# Fitting a helical minibinder to a Cryptosporangium anti-anti-sigma factor

The surface covered by this binder spans two helical stretches of the target and the loops around them. Phenylalanine and leucine side chains give it a greasy middle, while acidic residues and arginines line its edges. The target is an anti-anti-sigma factor from Cryptosporangium, and the binder is 91 residues long. All structures and binding effects here are model predictions, and experiments might show something different.

Target sequence: MKDEVRVDGERPEFVPHGDGPPPAAATVSVQNQGDADREAFALVTFVGEIDLGTAPALGDTVLRGTTEATAVVLDLSAVTFLDSAGVRLLDNLVHAYEGRGCVVRLVAPEHGVARFTLTLCAFRSDLVETTVSAARDSLN

Starting binder: LFLLFFAAKNLKNFDGGTREGIKEEIRVLIELIILLLLKEPPPNPESREEYREIKALFKEFTEPLLKLVEDISEEELEEIIEEVREEIRRQ

A model of the two together, with the target as the first chain:
Amino acid sequence: MKDEVRVDGERPEFVPHGDGPPPAAATVSVQNQGDADREAFALVTFVGEIDLGTAPALGDTVLRGTTEATAVVLDLSAVTFLDSAGVRLLDNLVHAYEGRGCVVRLVAPEHGVARFTLTLCAFRSDLVETTVSAARDSLN
Amino acid sequence: LFLLFFAAKNLKNFDGGTREGIKEEIRVLIELIILLLLKEPPPNPESREEYREIKALFKEFTEPLLKLVEDISEEELEEIIEEVREEIRRQ
């Protein structure tokens, strides 16, 4: 009887229940994007708070999920809190991607929390777009 | 930390609708974000508690400021932020 691992197979174990545990402070997903007419890229979607407590796990997940990518879009549109620890994570990701020749862009909507903090910290504005469509177009 | 609490409390009493009021709120937020940077990584329970307190202040004042400035352009907001950073550098 060693098949307990196979019972649920491919299903993710981290599925929120209605009245269950407290919601996660942050999540991140990686989706490969592209079709026959457009250059492929990895869309990384952050949700929630990126801070000292959440940044290490988020960074690890992002890097593992994008090892094959040659272009990455970091979408911060659903970020509700970003501090200097979060900016450090984003800077470290940019450094890692540029070090391996991967093109990286960020998405931060106007008047959003993420864009405000990036501006406070003088983050590289040449990498930051307002929409995923704009970021995708900039990958040329 | 105590001086930053005092400054934050005084911001709640400011008329935040003026350019000078907005700049003062941004100044406090820049100082809070610098303090948050100094708390990385959190080495001990006392440092973690200080981080949580500074984070709470940053969050408490960011949301109202973003609503206050929602009608100005992103370019104007960036200009105001740069002015404040420059003033801080001169001190």
């Amino acid at each position: 009887m060693k098949d307990e691992v196979r019972v649920d197979g491919e299903r993710p174990e981290f599925v929120p229940h209605g009245d269950g545990p407290p919601p996660a402070a942050a999540t991140v997903s990686v989706q490969n994007q592209g079709d026959a007419d457009r250059e492929a890229f990895a869309l990384v979607t952050f949700v929630g708070e990126i801070d000292l407590g959440t940044a290490p796990a988020l960074g690890d997940t992002v890097l593992r999920g994008t090892t094959e990518a040659t272009a990455v879009v970091l979408d911060l549109s659903a970020v509700t809190f970003l501090d200097s620890a979060g900016v450090r994570l984003l800077d470290n990701l940019v450094h890692a991607y540029e070090g391996r020749g991967c093109v990286v862009r960020l998405v931060a909507p106007e008047h959003g929390v993420a864009r405000f903090t990036l501006t406070l910290c003088a983050f590289r504005s040449d990498l930051v777009e307002t929409t995923v469509s704009a970021a995708r177009d900039s990958l040329n | 930390l105590f001086l930053l609490f005092f400054a934050a409390k005084n911001l709640k009493n400011f008329d935040g609708g003026t350019r000078e009021g907005i700049k003062e709120e941004i100044r406090v937020l820049i100082e809070l974000i610098i303090l948050l940077l100094l708390k990385e990584p959190p080495p001990n329970p006392e440092s973690r508690e200080e981080y949580r307190e500074i984070k709470a202040l940053f969050k408490e004042f960011t949301e109202p400021l973003l609503k206050l400035v929602e009608d100005i352009s992103e370019e104007e907001l960036e200009e105001i932020i740069e002015e404040v950073r420059e003033e801080i550098r001169r001190q």

The binder's helices 2, 3 and 4 cluster around the target's Phe116 and Leu120. Helix 3 also reaches the target's Phe81, Glu49 and Asp51, and the loop after helix 2 meets its Ser84 and Arg88. Each step makes swaps in the template, the best design so far, and is judged against it. Swaps carry forward only when they produce a new template.

## The polar edges

What happens with E63D+E74H? The binder's Glu63, in helix 3, grazes the target's Thr80. Its Glu74, in helix 4, lies against the target's Glu110 and Arg115 and hydrogen-bonds to the His111 backbone. The pair is predicted to weaken binding. Asp63 makes no lasting contact and His74 keeps only Glu110, so the lost hydrogen bond is a plausible cause.

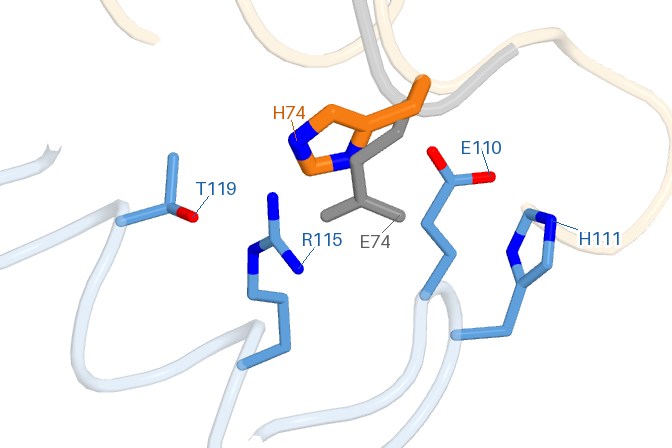
E74H beside the target's Glu110, His111 and Arg115, with the old side chain gray, the new one orange and target residues blue. Throughout, dashed lines are the polar contacts of just the one model drawn; only those that persist from model to model count as bonds in the text.

How does E40A+R85I fare? The binder's loop residue Glu40 forms a salt bridge with the target's Arg88 and hydrogen-bonds to its Ala85 backbone. Arg85, in binder helix 4, bonds to the backbone of the target's Thr119 and Leu120. Computed binding goes down. The binder shifts, with Ala40 out of contact and Ile85 just brushing Leu120. Neither new side chain can form hydrogen bonds, which may explain the drop.

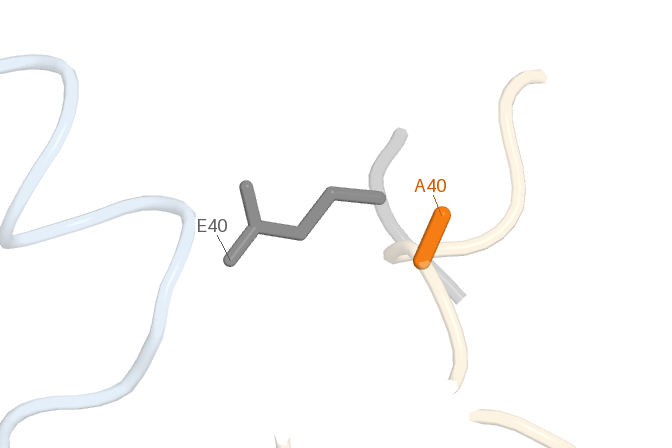
E40A, with the old binder laid onto the new pose and no target residue near enough to draw.

What about L37S+L65W? The binder's loop residue Leu37 rests on the target's Ser84, with a backbone hydrogen bond to it, and Leu65 in helix 3 sits against the target's Phe116. The modelled interaction gets much weaker. Ser37 makes backbone bonds with Ser84 and Arg88 but loses the packing, and the binder's Glu40 lets go of the target. Trp65 still meets Phe116, though its bulky ring may fit poorly there. Either swap could be responsible.

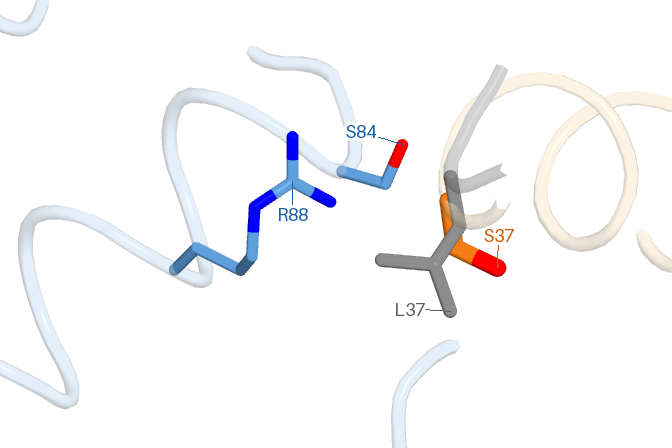
L37S next to the target's Ser84 and Arg88.

Do the conservative swaps E40D+E70Q matter? The binder's Glu40 holds the target's Ala85 and Arg88, while Glu70, in the loop before helix 4, skims the target's His111. This design underperforms in silico. Asp40 keeps the salt bridge but loses Ala85, Gln70 has no stable contact, and the pose moves. Aspartate, one carbon shorter, may be unable to reach both of Glu40's partners.

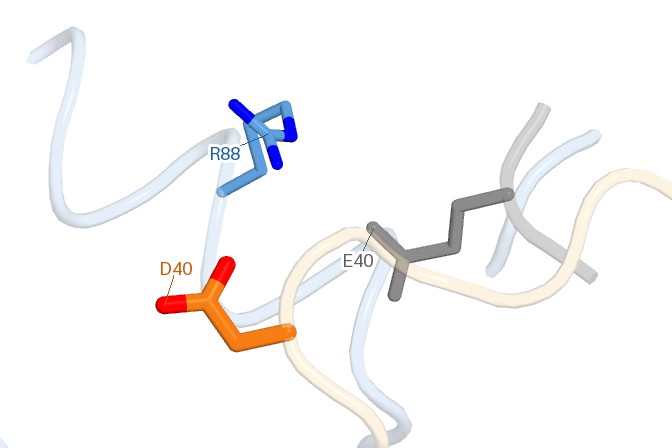
E40D and the target's Arg88, with the old binder laid onto the new pose.

What does E74D+E78F do to helix 4? The binder's Glu74 spans the target's Glu110, His111 and Arg115, and its Glu78 leans on the target's Thr119. The result is less likely to bind, by the model. The binder repositions, leaving Asp74 without a partner and Phe78 only grazing Thr119. A shorter acid and a rigid ring probably suit this polar edge less well than flexible glutamates.

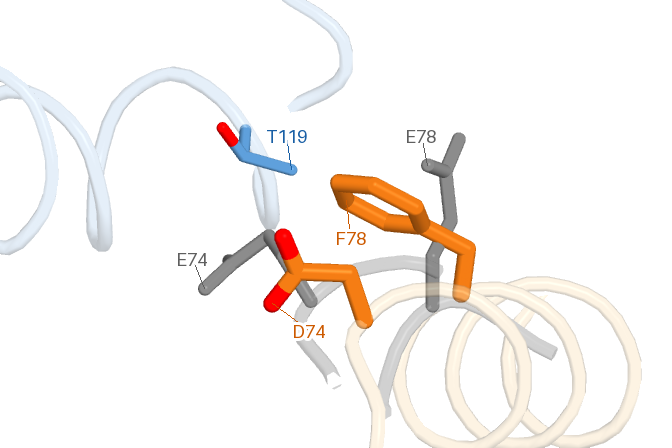
E74D+E78F near the target's Thr119, with the old binder laid onto the new pose.

## Helix 3 and its neighbours

How does the interface take L37A+Y51W? The binder's Leu37 sits on the target's Ser84. Its Tyr51, in helix 3, touches the target's Leu52 and hydrogen-bonds to that residue's backbone and to Asp83. Computed binding is about the same. Ala37 keeps the backbone bond, and Trp51 trades hydrogen bonds for packing against the target's Glu10, Asp51 and Leu52. That broader contact may offset the losses, which include Glu40's hold on the target.

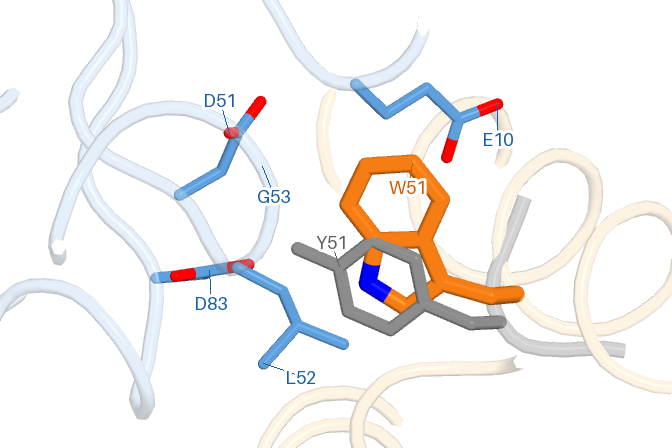
Y51W among the target's Glu10, Asp51, Leu52 and Asp83.

What comes of E40A+P42I, both in the loop before helix 3? The binder's Glu40 engages the target's Ala85 and Arg88, whereas Pro42 has no regular partner. Predicted binding weakens. Neither new residue makes lasting contact. Losing the glutamate is the simplest explanation, although removing a proline could also loosen the loop.

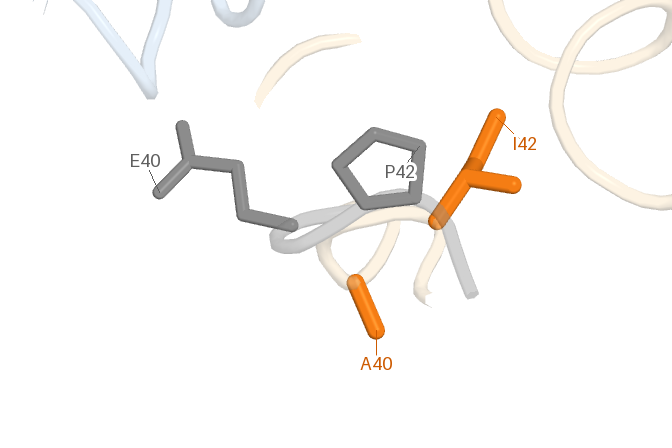
E40A+P42I, with the old binder laid onto the new pose and no target residue within drawing range.

Where does I30A+K55R lead? Ile30, in binder helix 2, touches the target's Leu120. Lys55, in helix 3, forms salt bridges with the target's Glu49 and Asp51 and lies along Phe81. The modelled interaction gets stronger, and this design becomes the template. Both new residues keep the old partners, while the binder's Ile33 gains Leu120 and its Glu78 pairs with the target's Arg115. Alanine may let helix 2 settle better, and arginine's broad charged tip may suit the neighbouring acids, but the two effects cannot be separated.

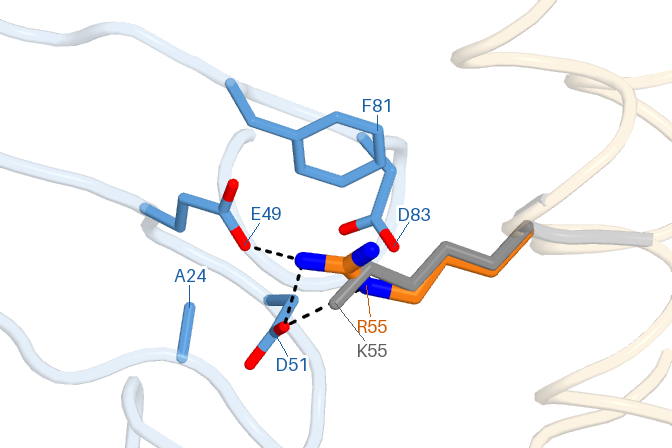
K55R with the target's Glu49, Asp51 and Phe81, the old binder laid onto the new pose.

What follows from R55H+E78M? The binder's Arg55 pairs with the target's Glu49 and Asp51, and its Glu78 with the target's Arg115. Computed binding falls sharply. His55 retains Phe81 and a hydrogen bond to Asp51, and Met78 lies against Arg115 and Thr119, but the salt bridges are gone at both positions. Histidine is shorter and mostly uncharged, so it is probably a poor match for the acidic patch, though Met78 may share the blame.

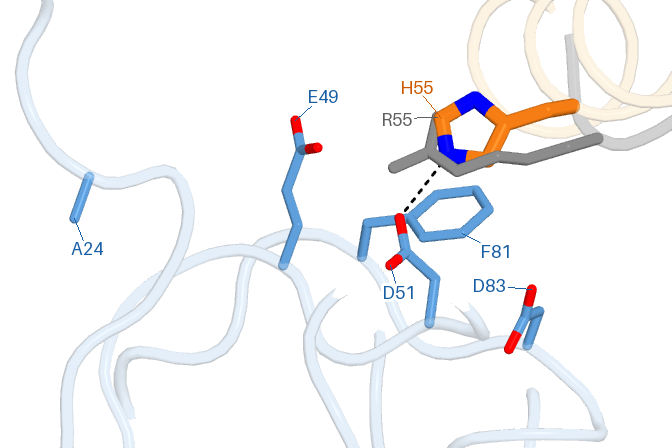
R55H facing the target's Glu49, Asp51 and Phe81.

## The flanking loops and helix 4

How much do the leucines in L36A+L37E contribute? The binder's Leu36, ending helix 2, brushes the target's Asp83 and Ser84, and Leu37 packs and bonds with Ser84. The modelled interaction hardly changes. Both replacements only skim Ser84, while the binder's Ile33 picks up the target's Cys121. These leucines appear dispensable in this template.

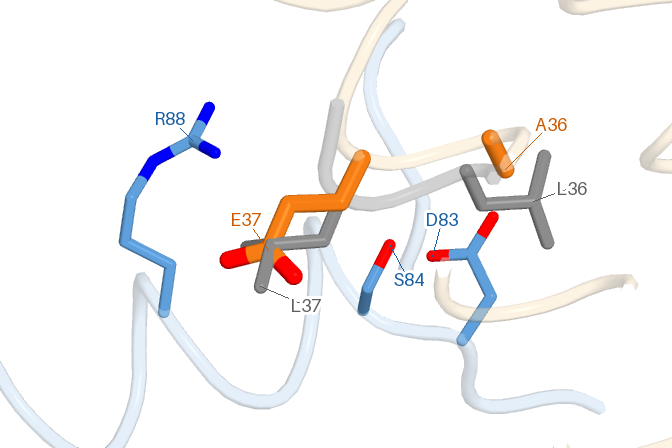
L36A+L37E near the target's Asp83, Ser84 and Arg88.

What is the effect of E74Q+R85K? The binder's Glu74 touches the target's Glu110 and Arg115 and bonds to the His111 backbone, while its Arg85 now rests on the target's Ala122. The design performs on a par with the template in silico. Gln74 keeps Glu110 and the hydrogen bond, and Lys85 reaches the target's Thr119 backbone and Leu120. Since glutamine preserves the bond that histidine and aspartate lost, reach and hydrogen bonding seem to matter more than charge at position 74.

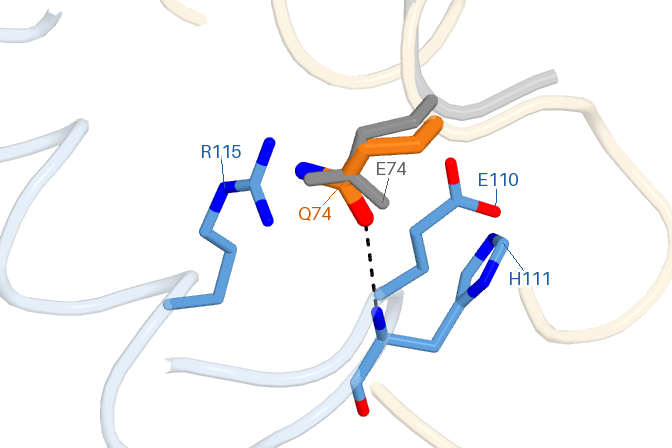
E74Q beside the target's Glu110, His111 and Arg115.

And the leucine pair E70L+R85L? The binder's Glu70 lies at the fringe of the target's His111, and its Arg85 contacts the target's Ala122. Predicted binding holds roughly steady. Leu70 settles against His111, while Leu85 only brushes the target's Thr119 and Leu120. A small gain may balance a small loss, or both positions may simply be permissive.

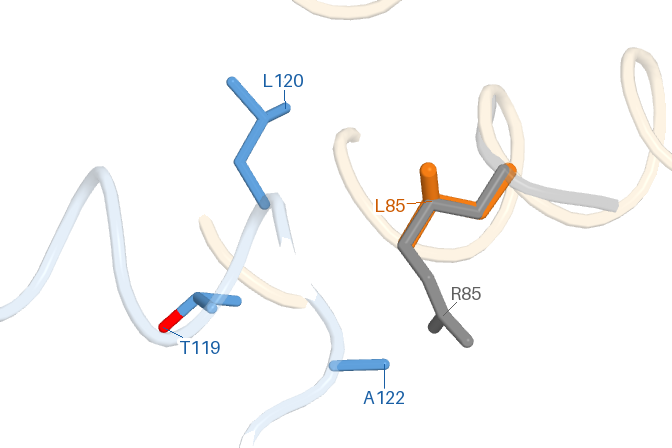
R85L near the target's Thr119, Leu120 and Ala122.

## The central patch and the acids beside it

How does the centre respond to I33L+F58Y? Ile33, in binder helix 2, contacts the target's Asp83, Ser84 and Leu120. Phe58, in helix 3, contacts the target's Phe81, Asp83 and Leu120. This version outperforms the template in silico and replaces it.

Leu33 keeps the old partners, adding the target's Thr117 and a backbone bond to Ser84. Tyr58 stays on Phe81 and hydrogen-bonds to Thr117, so the pair seems to satisfy a polar spot within the greasy patch. Elsewhere, the binder's Ile26 gains Phe116 and its Leu38 gains Leu52, while Glu40's salt bridge and Tyr51's hydrogen bonds disappear. Neither swap can be credited alone.

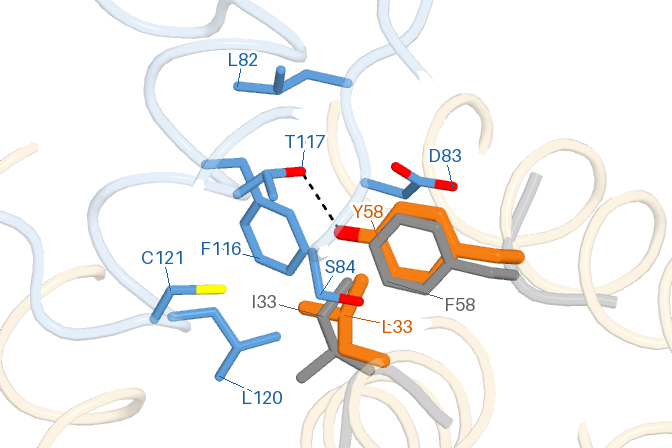
I33L+F58Y around the target's Asp83, Ser84, Thr117 and Leu120.

What does K59L+I72V bring? Lys59, in binder helix 3, lies on the target's Phe81 and forms a salt bridge with its Glu49. The binder's loop residue Ile72 grazes the target's His111. By the model, binding becomes less likely. Val72 still grazes His111, and Leu59 keeps Phe81 but cannot pair with Glu49. The missing charge is the likelier cause, though the binder's Leu37 and Leu38 also lose contacts.

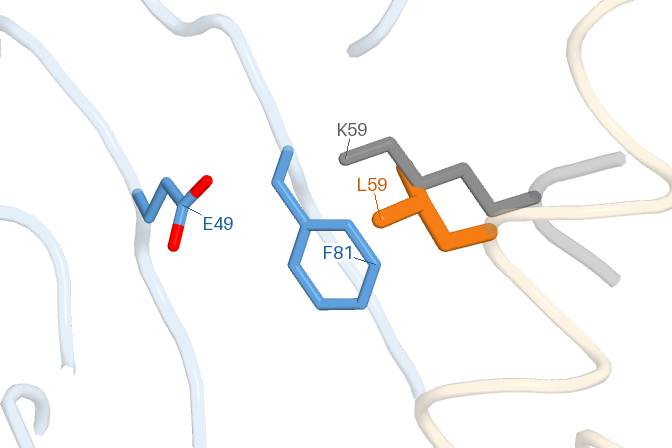
K59L beside the target's Glu49 and Phe81.

Does L37I+R55K make a difference? The binder's Leu37 now touches the target's Ser84 and Arg88, and its Arg55 spans the target's Glu49, Asp51 and Phe81. The swaps are predicted to weaken binding. Lys55 keeps the salt bridges, so the contacts there do not explain the drop. Ile37 retains only its packing on Ser84, and the binder's Leu38 loses Leu52 and Arg88. Isoleucine's branch close to the backbone may distort the loop, or arginine may have a subtler advantage over lysine.

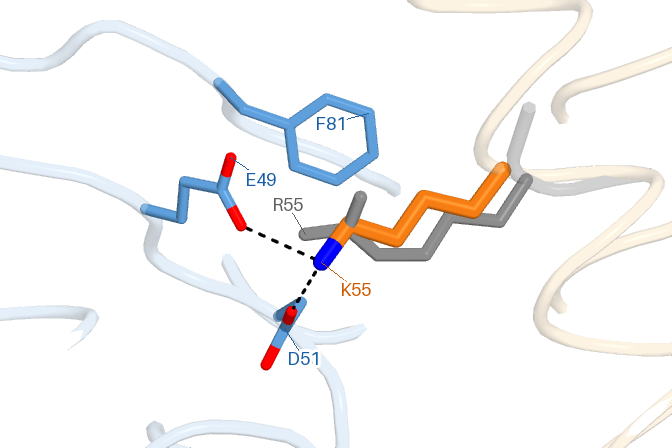
R55K with the target's Glu49, Asp51 and Phe81.

## The rims at Arg88 and His111

What happens when L37A+I72V trims two loop residues? The binder's Leu37 meets the target's Ser84 and Arg88, and its Ile72 skims the target's His111. Computed binding stays about level. Ala37 makes a backbone bond with Arg88, Val72 makes one with His111, and the binder's Tyr51 regains its hydrogen bonds, perhaps offsetting Leu38's lost contacts. Valine's apparent harmlessness here points further toward Lys59 as the cause of the K59L+I72V drop.

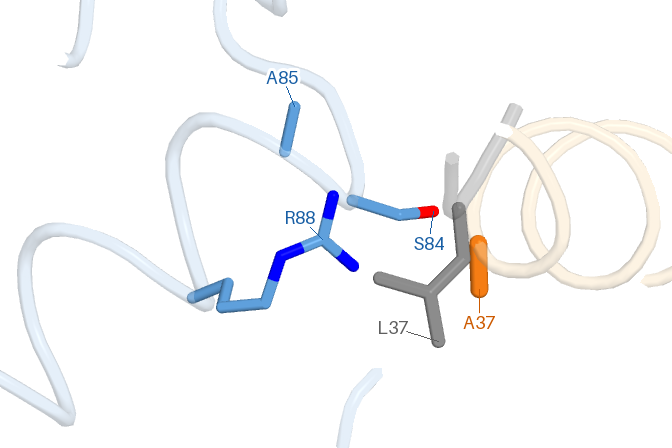
L37A near the target's Ser84, Ala85 and Arg88.

How does K39D+I72Q, which reverses a charge, turn out? The binder's loop residue Lys39 brushes the target's Leu52 and Arg88, and its Ile72 is only loosely in touch with the target's His111. The design is about as likely to bind as the template, by the model. Asp39 forms a salt bridge with Arg88, and Gln72 makes a backbone bond with His111. Such bonds may add little on a rim where water competes for them.

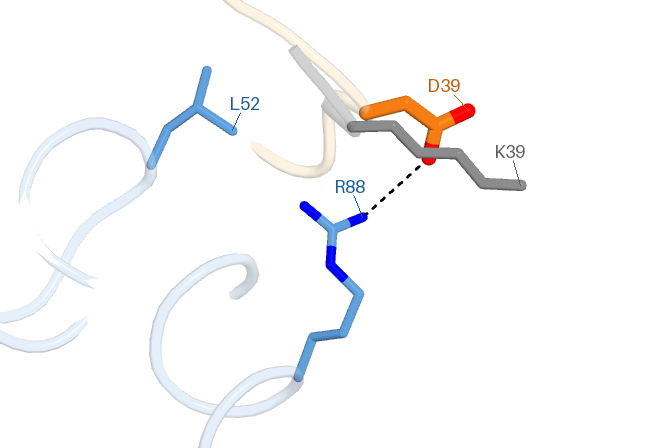
K39D beside the target's Leu52 and Arg88.

What about K39L+E74Q? The binder's Lys39 makes only passing contact with the target's Leu52 and Arg88, while its Glu74 holds the target's Glu110 and His111 backbone. The modelled interaction is essentially unchanged. Leu39 has no lasting contact, and Gln74 keeps the glutamate's partners. Again, neither position seems to need its charge.

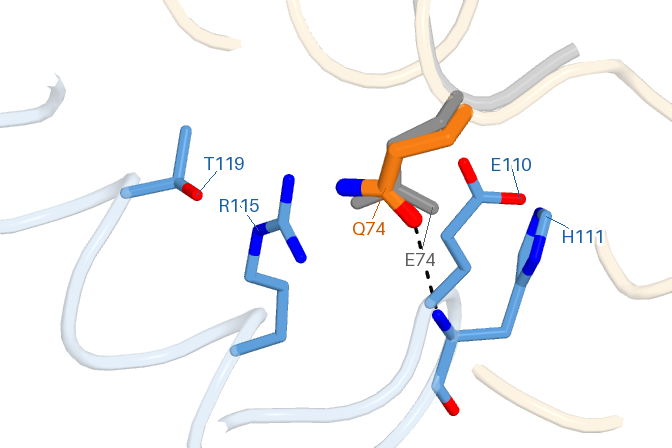
E74Q with the target's Glu110, His111, Arg115 and Thr119.

## What this surface asks of a binder

The best design carries I30A+I33L+K55R+F58Y. It has a confidently modelled interface and is predicted to bind far better than the starting binder.

Final binder: LFLLFFAAKNLKNFDGGTREGIKEEIRVLAELLILLLLKEPPPNPESREEYREIRALYKEFTEPLLKLVEDISEEELEEIIEEVREEIRRQ

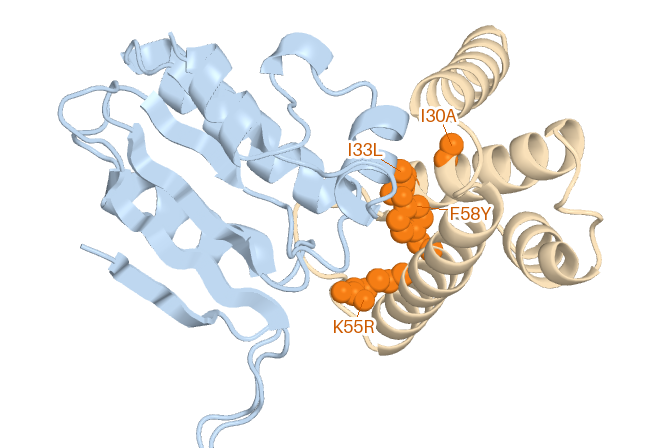
The final complex, with the target pale blue, the binder pale orange and side chains that differ from the start as orange spheres.

The predictions favor a snug hydrophobic cover over the target's Phe116 and Leu120, supplied by the binder's Ile26, Leu29, Ala30, Leu33, Thr62, Leu65, Leu66 and Ile81. Within it, they favor leucine at binder position 33 together with tyrosine at 58, whose hydroxyl can reach the target's Thr117.

The target's Glu49, Asp51 and Phe81 appear to want long, positively charged side chains, such as the binder's Arg55 and Lys59, which can lie along the ring and pair with the acids. At binder position 74, glutamate or glutamine reaches the target's His111 backbone. Glutamate is also the safer choice at binder positions 40 and 78, while positions 36, 39, 70 and 72 look tolerant.

Because every swap came paired with another, the cautions are inferences. The predictions argue against removing the positive charge at binder positions 55 and 59, shortening the glutamates at 40 and 74, and combining serine at 37 with a bulky tryptophan at 65.